# Side-chain changes in a minibinder against ATP synthase subunit delta

The chosen site on ATP synthase subunit delta from Mollicutes mixes hydrophobic side chains with acidic and basic ones. A binder must cover the nonpolar surface without burying charges that lack a partner. The design examined here is a helical minibinder of 91 residues. All structures and binding changes are computational predictions, not measurements.

Target sequence: MVLKDNVIDNWANALTKIAVKENKVKKMLEQAHVLIEVLKNKNEFVDILTFKSAHDEEKRIKIIDDTFSQFNIDEDIMNAFKILVHMQAFVNARDILKKLRGKLVELDNMTYGVVWSTEEISAAQIKEIEEKMSKKINKEVKLVNKIDTKLIAGIQVVVHNKVYDGSLRSKLDEMKYQVLKEK

Starting binder: MSSDENRILKRLLGRLFARVARLADESGASISEEELETLDRLLERLAENDNEEDLMELFVVLMPIVVRFAIERAERGEFDDDDDDDDDDDD

Folding the sequences together gives this model.
Amino acid sequence: MVLKDNVIDNWANALTKIAVKENKVKKMLEQAHVLIEVLKNKNEFVDILTFKSAHDEEKRIKIIDDTFSQFNIDEDIMNAFKILVHMQAFVNARDILKKLRGKLVELDNMTYGVVWSTEEISAAQIKEIEEKMSKKINKEVKLVNKIDTKLIAGIQVVVHNKVYDGSLRSKLDEMKYQVLKEK
Amino acid sequence: MSSDENRILKRLLGRLFARVARLADESGASISEEELETLDRLLERLAENDNEEDLMELFVVLMPIVVRFAIERAERGEFDDDDDDDDDDDD
Repeated sequence: MVLKDNVIDNWANALTKIAVKENKVKKMLEQAHVLIEVLKNKNEFVDILTFKSAHDEEKRIKIIDDTFSQFNIDEDIMNAFKILVHMQAFVNARDILKKLRGKLVELDNMTYGVVWSTEEISAAQIKEIEEKMSKKINKEVKLVNKIDTKLIAGIQVVVHNKVYDGSLRSKLDEMKYQVLKEK
Repeated sequence: MSSDENRILKRLLGRLFARVARLADESGASISEEELETLDRLLERLAENDNEEDLMELFVVLMPIVVRFAIERAERGEFDDDDDDDDDDDD
């Protein structure tokens, strides 16, 4: 069953939300890269899982487990594959992974953090802090507010980010942006 | 005895073997001696008697090799192709 693009996007969004909630964006991104390659066009694995007359659903689920069990693939990705097999929609798995990869790349390039305060702050105040921090670190910042009544004064912003500690490629891309921005 | 379905499965397996060989060449990765022995044993059985179970076992042995090669390429940074959506080069 070939799914509409908005349905494929909804699948990718659901997996993205799980990745954020469980703090596994980088893990799921890396695995999405691998799985997109594994499931390329003319894909023998996809054809086997969609070859209706060869195997029942239970055998197809076993093929997934036997193939991927040794590689520690994220259980939410594995569950998504099994649901797609059940729906006879596994042909869409690669497209879902490609949309997931795109969403996770944006999140991996984003910086997340916490605004600790003694009292709840408004969404408008959070956005203002996000904008100031984004300009300071030259990257989009997303913050959640948490309450810490033991703070002596004001607000503490803690930002979790590996992009500036990241690969040479990230540094080169930032340098190119700085050059283009000064023009 | 082979069926139309076994013929289709053999065709898919042929493509999978070609893919594994291509990936091994590109990544320089190797197939373990245990994997080779298992493949040899299955191919000997299939040469004498086609059956769906042995054909499917070949898929289950070969697909993890594809996954391992893809992981090794990604770890080396060789896995960065913007045109990976179209892997069909039939001229």

Initially, binder helix 1 lies along target E44, D47, I48 and F51, while helix 3 covers a patch including V38, F45, F68 and F71. Each round mutates the working design, the best so far, and is compared with it.

## 1. Positions 67 and 84

V to D at position 67, with D to W at position 84, is expected to hurt severely. The variant cannot be placed reliably on the target and is dropped. Binder V67, in helix 3, sits among target V38, F68 and F71, where burying a carboxylate would plausibly be costly. Loop residue D84 lies near the like-charged target E37. Neither mutation is tested alone.

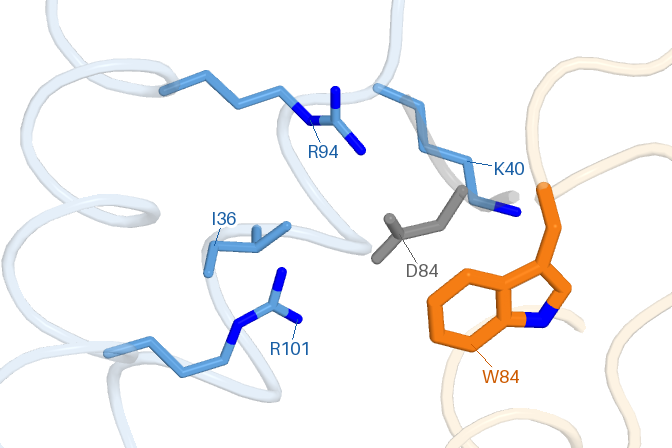
D to W at position 84, overlaid on the earlier pose near target K40, R94 and R101, with the old side chain gray, the new one orange and target residues blue. The close-ups each come from a single predicted structure, whose polar contacts are dashed; a bond that most other predictions lack is treated as absent in the text.

## 2. Positions 8 and 12

I to F at position 8 and L to Y at position 12 are together expected to hurt badly. Again no dependable bound arrangement emerges, and both are discarded. In helix 1, I8 touches target F51, and L12 rests against target D47 and I48. Aromatic rings may crowd this face, though the pair does not reveal which matters.

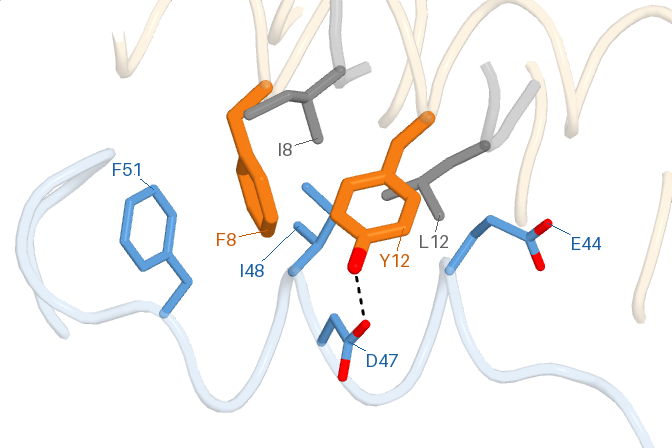
I to F at position 8 and L to Y at position 12, with target E44, D47, I48 and F51.

## 3. Position 64

P to Q at position 64 is expected to help greatly, and is carried forward. Glutamine retains proline's contacts with target T67 and F71 and adds hydrogen bonds to Q70 and the D66 backbone. Binder F59 also gains contact with target F45. The benefit probably reflects these polar bonds, perhaps aided by restoring to helix 3 the backbone NH that proline lacks.

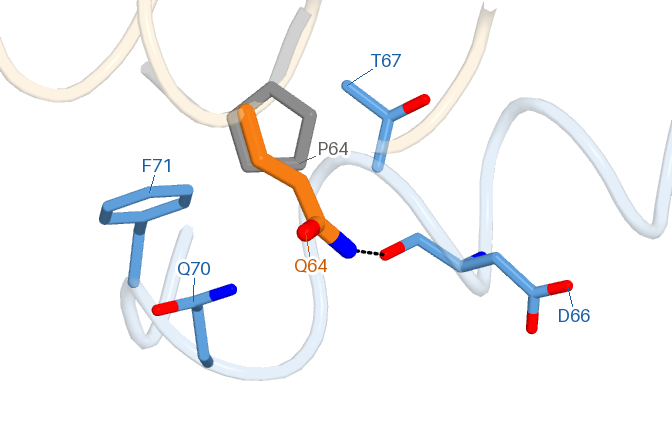
P to Q at position 64, with target D66, T67, Q70 and F71.

## 4. Positions 67 and 81

V to I at position 67, with D to E at position 81, is expected to make little difference. Isoleucine keeps target V38, F68 and F71 and reaches T67, suggesting room for a slightly larger hydrophobe. Loop position 81 has no stable partner either way, and helix 1 gains some contacts while losing others. Neither mutation is kept.

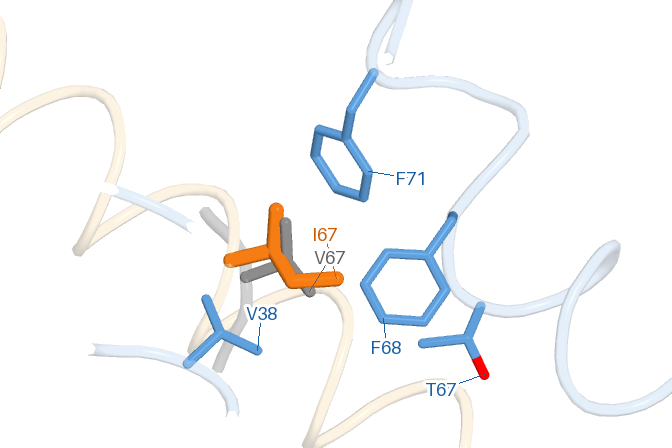
V to I at position 67, with target V38, T67, F68 and F71.

## 5. Positions 5 and 8

E to Y at position 5, with I to F at position 8, is expected to help, and both join the working design. Y5 keeps target F51 and replaces a hydrogen bond to H55 with packing. F8 extends from target F51 to D47 and I48, while binder L9 gains target I48 and L12 gains E44. Broader coverage by helix 1 is a plausible cause, although the credit cannot be divided.

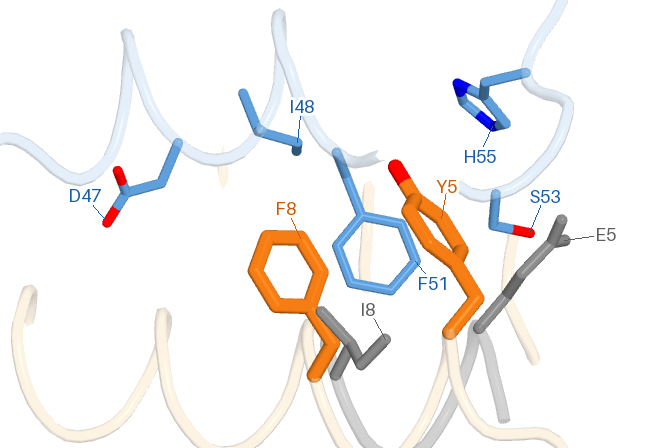
E to Y at position 5 and I to F at position 8, with target D47, I48, F51 and H55.

## 6. Position 81

D to E at position 81 is expected to be neutral and is not retained. In this comparison the aspartate forms a salt bridge with target K40, which glutamate loses. That bridge is absent in round 4, so it is probably transient.

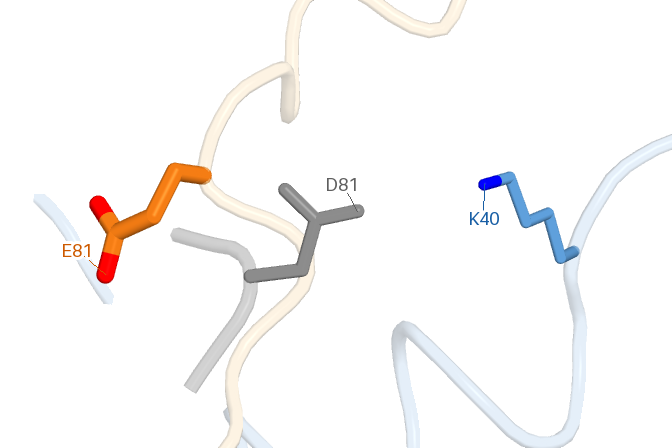
D to E at position 81, with target K40.

## 7. Positions 8 and 85

Little change is expected from F to W at position 8 with D to Q at position 85. Tryptophan covers the same target D47, I48 and F51, while binder L9 loses I48. Loop residue 85 gives up its salt bridge and packing with target K40. The larger ring appears to add no coverage, and the working design stands.

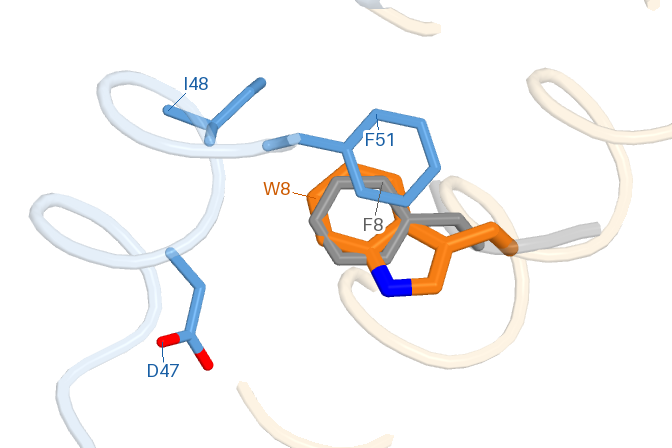
F to W at position 8, with target D47, I48 and F51.

## 8. Position 63

M to V at position 63 is expected neither to help nor to hurt. Valine keeps target F45 and adds T67, but the binder shifts. Binder R19 loses its hydrogen bonds to the backbone of target E37 and V38, R68 leaves target F71, and D83 pairs with target K98. These changes may offset each other; methionine stays.

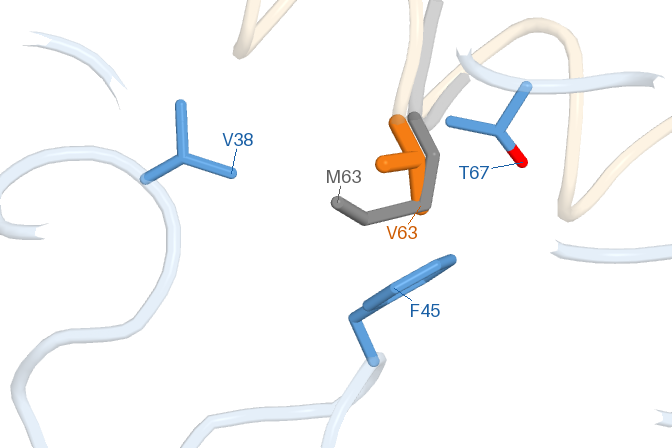
M to V at position 63, with target V38, F45 and T67.

## 9. Positions 8 and 36

F to L at position 8, with L to A at position 36, is expected to leave binding much the same. Leucine keeps only target F51, but binder Y5 now reaches I48, possibly compensating. Binder D80 approaches the like-charged target E37, and position 36, in helix 2, has no lasting target contact. The pair is set aside, though it suggests position 8 need not be aromatic.

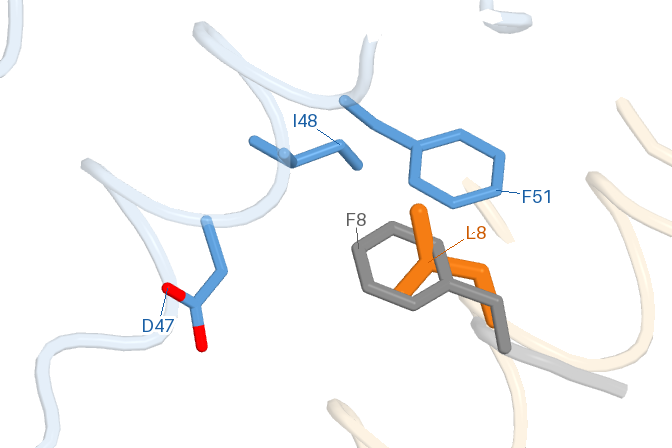
F to L at position 8, with target D47, I48 and F51.

## 10. Positions 60 and 68

V to P at position 60 and R to Y at position 68 are jointly expected to hurt, and are rejected. Proline still touches target D66 but may distort helix 3, and tyrosine only grazes target F71, which arginine lay against. Despite gains at binder Y5 and F59, L12 loses target D47, and R15 loses its K42 backbone bond and E44 packing. Either mutation could be responsible.

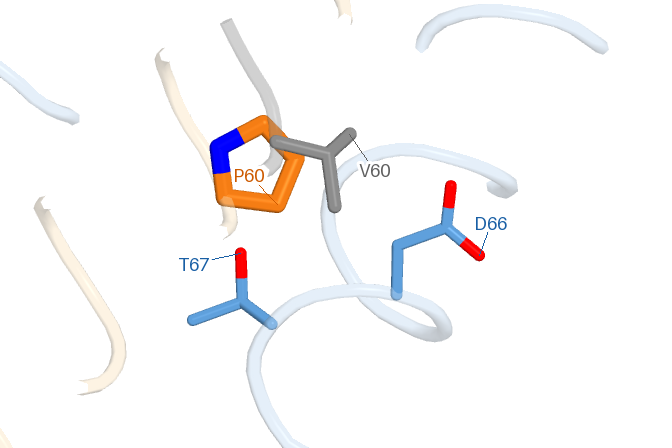
V to P at position 60, with target D66 and T67.

## 11. Positions 56 and 74

M to I at position 56, with A to R at position 74, is expected to help; both are adopted. I56 keeps target I63 and exchanges I48 for K59. Where alanine hardly reached target V34, R74 lies against H33 and V34, hydrogen-bonds to H33 and forms a salt bridge with E30. Extending the helix 3 interface may explain the gain, but position 56 could also contribute.

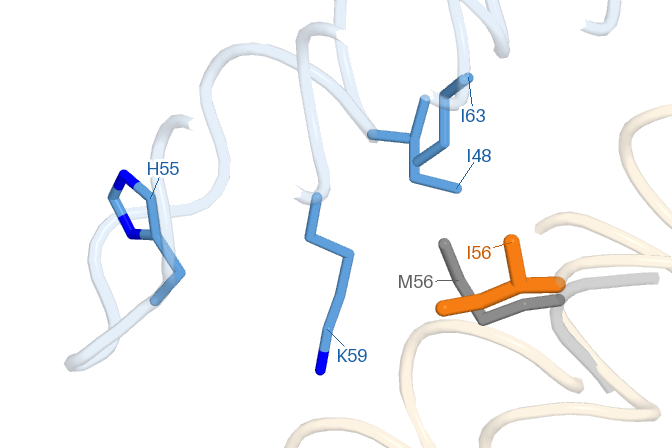
M to I at position 56, with target I48, H55, K59 and I63.

## 12. Position 86

No appreciable effect is expected from D to E at position 86. Both acids only brush target N41 from the binder's terminal loop, so the extra length seems to achieve nothing. Aspartate remains.

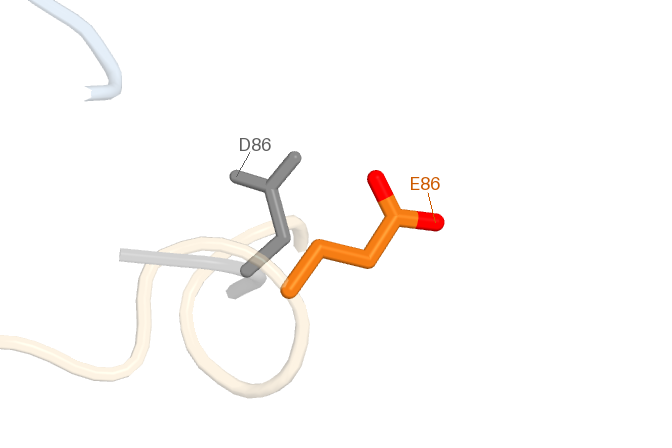
D to E at position 86, with no target residue near enough to draw.

## 13. Position 79

F to V at position 79 is expected to be roughly neutral and is not kept. The loop phenylalanine lies against target H33 and E37, whereas valine finds no consistent partner and the binder shifts. The contacts do not explain why this loss is tolerated.

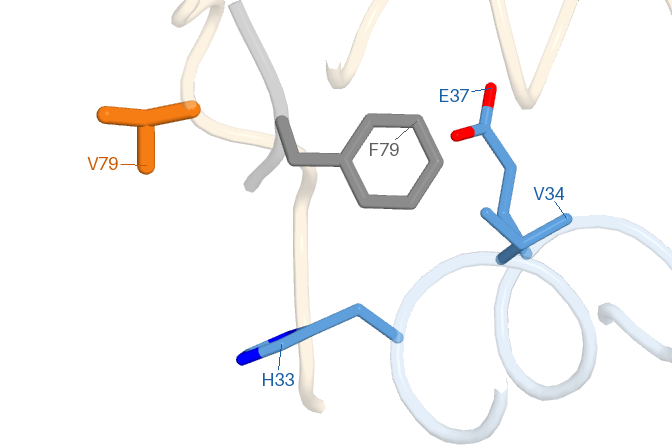
F to V at position 79, with target H33, V34 and E37.

## 14. Position 60

V to I at position 60 is expected to change little. Isoleucine keeps target D66 and adds I63, but this small extra hydrophobic contact apparently counts for little. Valine stays.

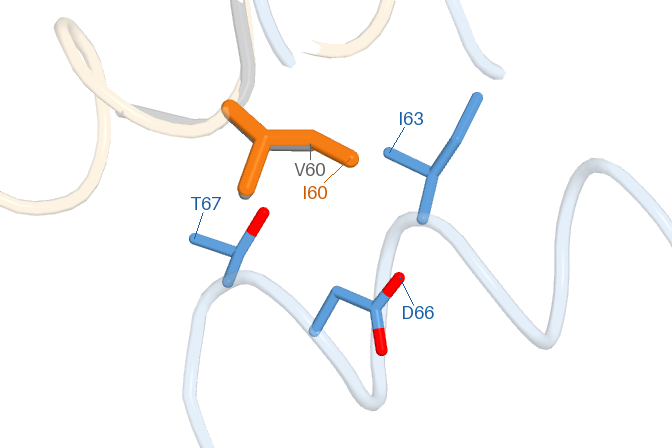
V to I at position 60, with target I63, D66 and T67.

## 15. Positions 60 and 81

Combining V to I at position 60 with D to E at position 81 is also expected to be neutral. I60 again meets target I63 and D66, and neither acid at position 81 engages the target steadily. This agrees with their separate results, and neither is adopted.

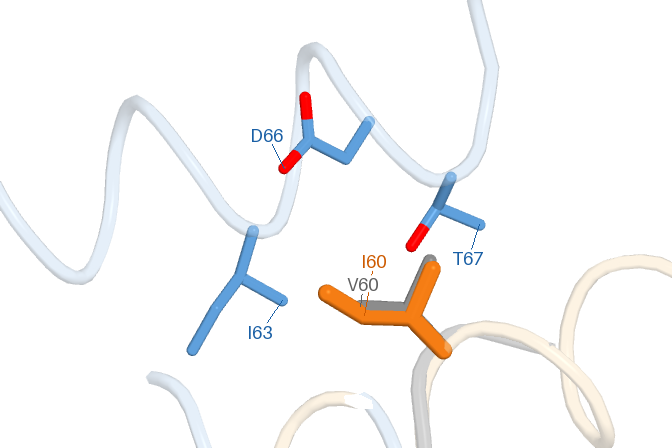
V to I at position 60 in the double mutant, with target I63, D66 and T67.

## 16. Positions 74 and 81

R to Y at position 74, with D to E at position 81, is expected to have little effect. Tyrosine loses the salt bridge and hydrogen bond but lies across target E30, H33 and V34, while position 81 stays unengaged. Covering this patch may therefore matter more than carrying a charge. The working design is unchanged.

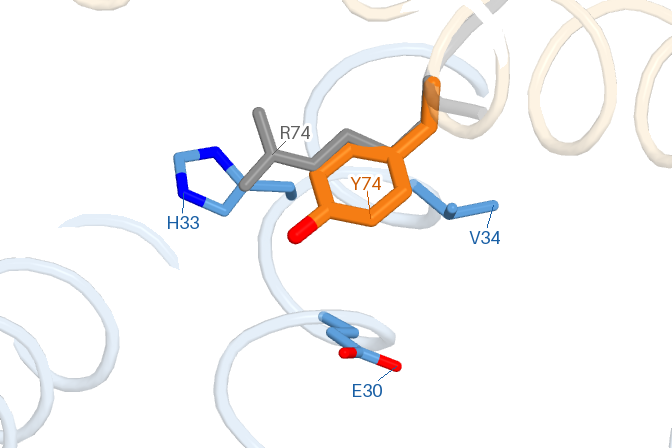
R to Y at position 74, with target E30, H33 and V34.

## 17. Position 12

L to Y at position 12 is expected to hurt and is rejected. Tyrosine keeps target E44 and D47, reaches N43 and hydrogen-bonds to D47, but loses I48. Binder R15 loses its salt bridge with D47, although V60 gains target I63. The new bond seems a poor exchange for hydrophobic contact and an ion pair, and this mutation may account for part of the loss in round 2.

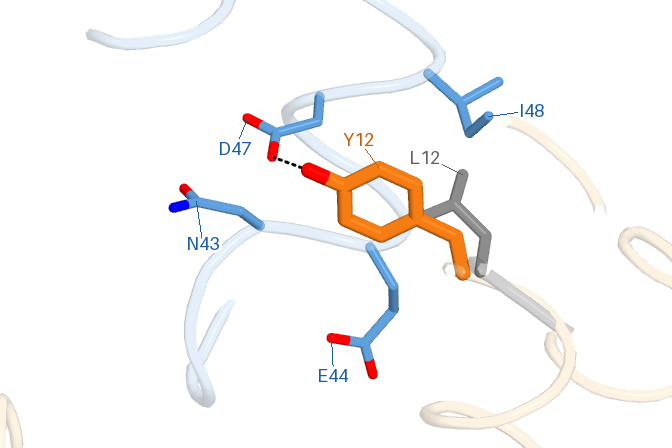
L to Y at position 12, with target N43, E44, D47 and I48.

## Final design and target preferences

The best design is that of round 11, carrying Y5, F8, I56, Q64 and R74. Its interface is modelled with confidence, and it is predicted to bind far better than the starting design.

Final binder: MSSDYNRFLKRLLGRLFARVARLADESGASISEEELETLDRLLERLAENDNEEDLIELFVVLMQIVVRFAIERRERGEFDDDDDDDDDDDD

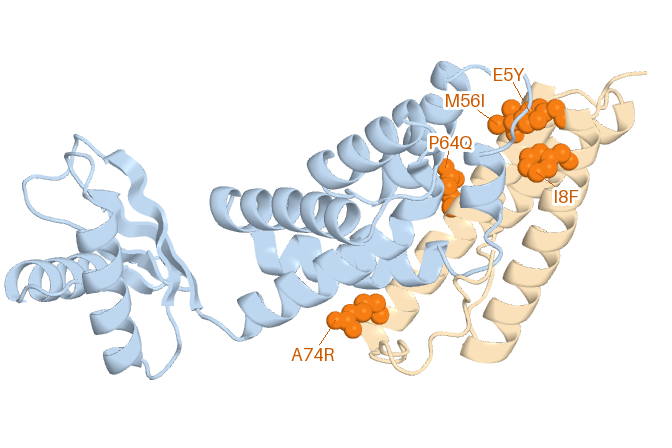
The final complex, with the target pale blue, the binder pale orange and side chains that differ from the start as orange spheres.

On binder helix 1, the predictions favor tyrosine at position 5 paired with a hydrophobe at 8 over target F51, and leucine at 12 against target I48. Binder R15 and R19, never mutated, pair with target D47 and E44.

On helix 3, they favor glutamine at 64, the clearest single gain, bonding to target Q70 and the D66 backbone. Hydrophobes at binder positions 56, 59, 63, 67 and 71 cover target I63, F45, V38, F68 and F71, with valine or isoleucine suiting 67. Arginine or tyrosine at 74 spans target E30, H33 and V34.

The mutations tried in the terminal loop offer no predicted gain. The predictions argue against tyrosine at 12 and proline at 64 and, less firmly because these were tested only in pairs, against aspartate at 67 and proline at 60.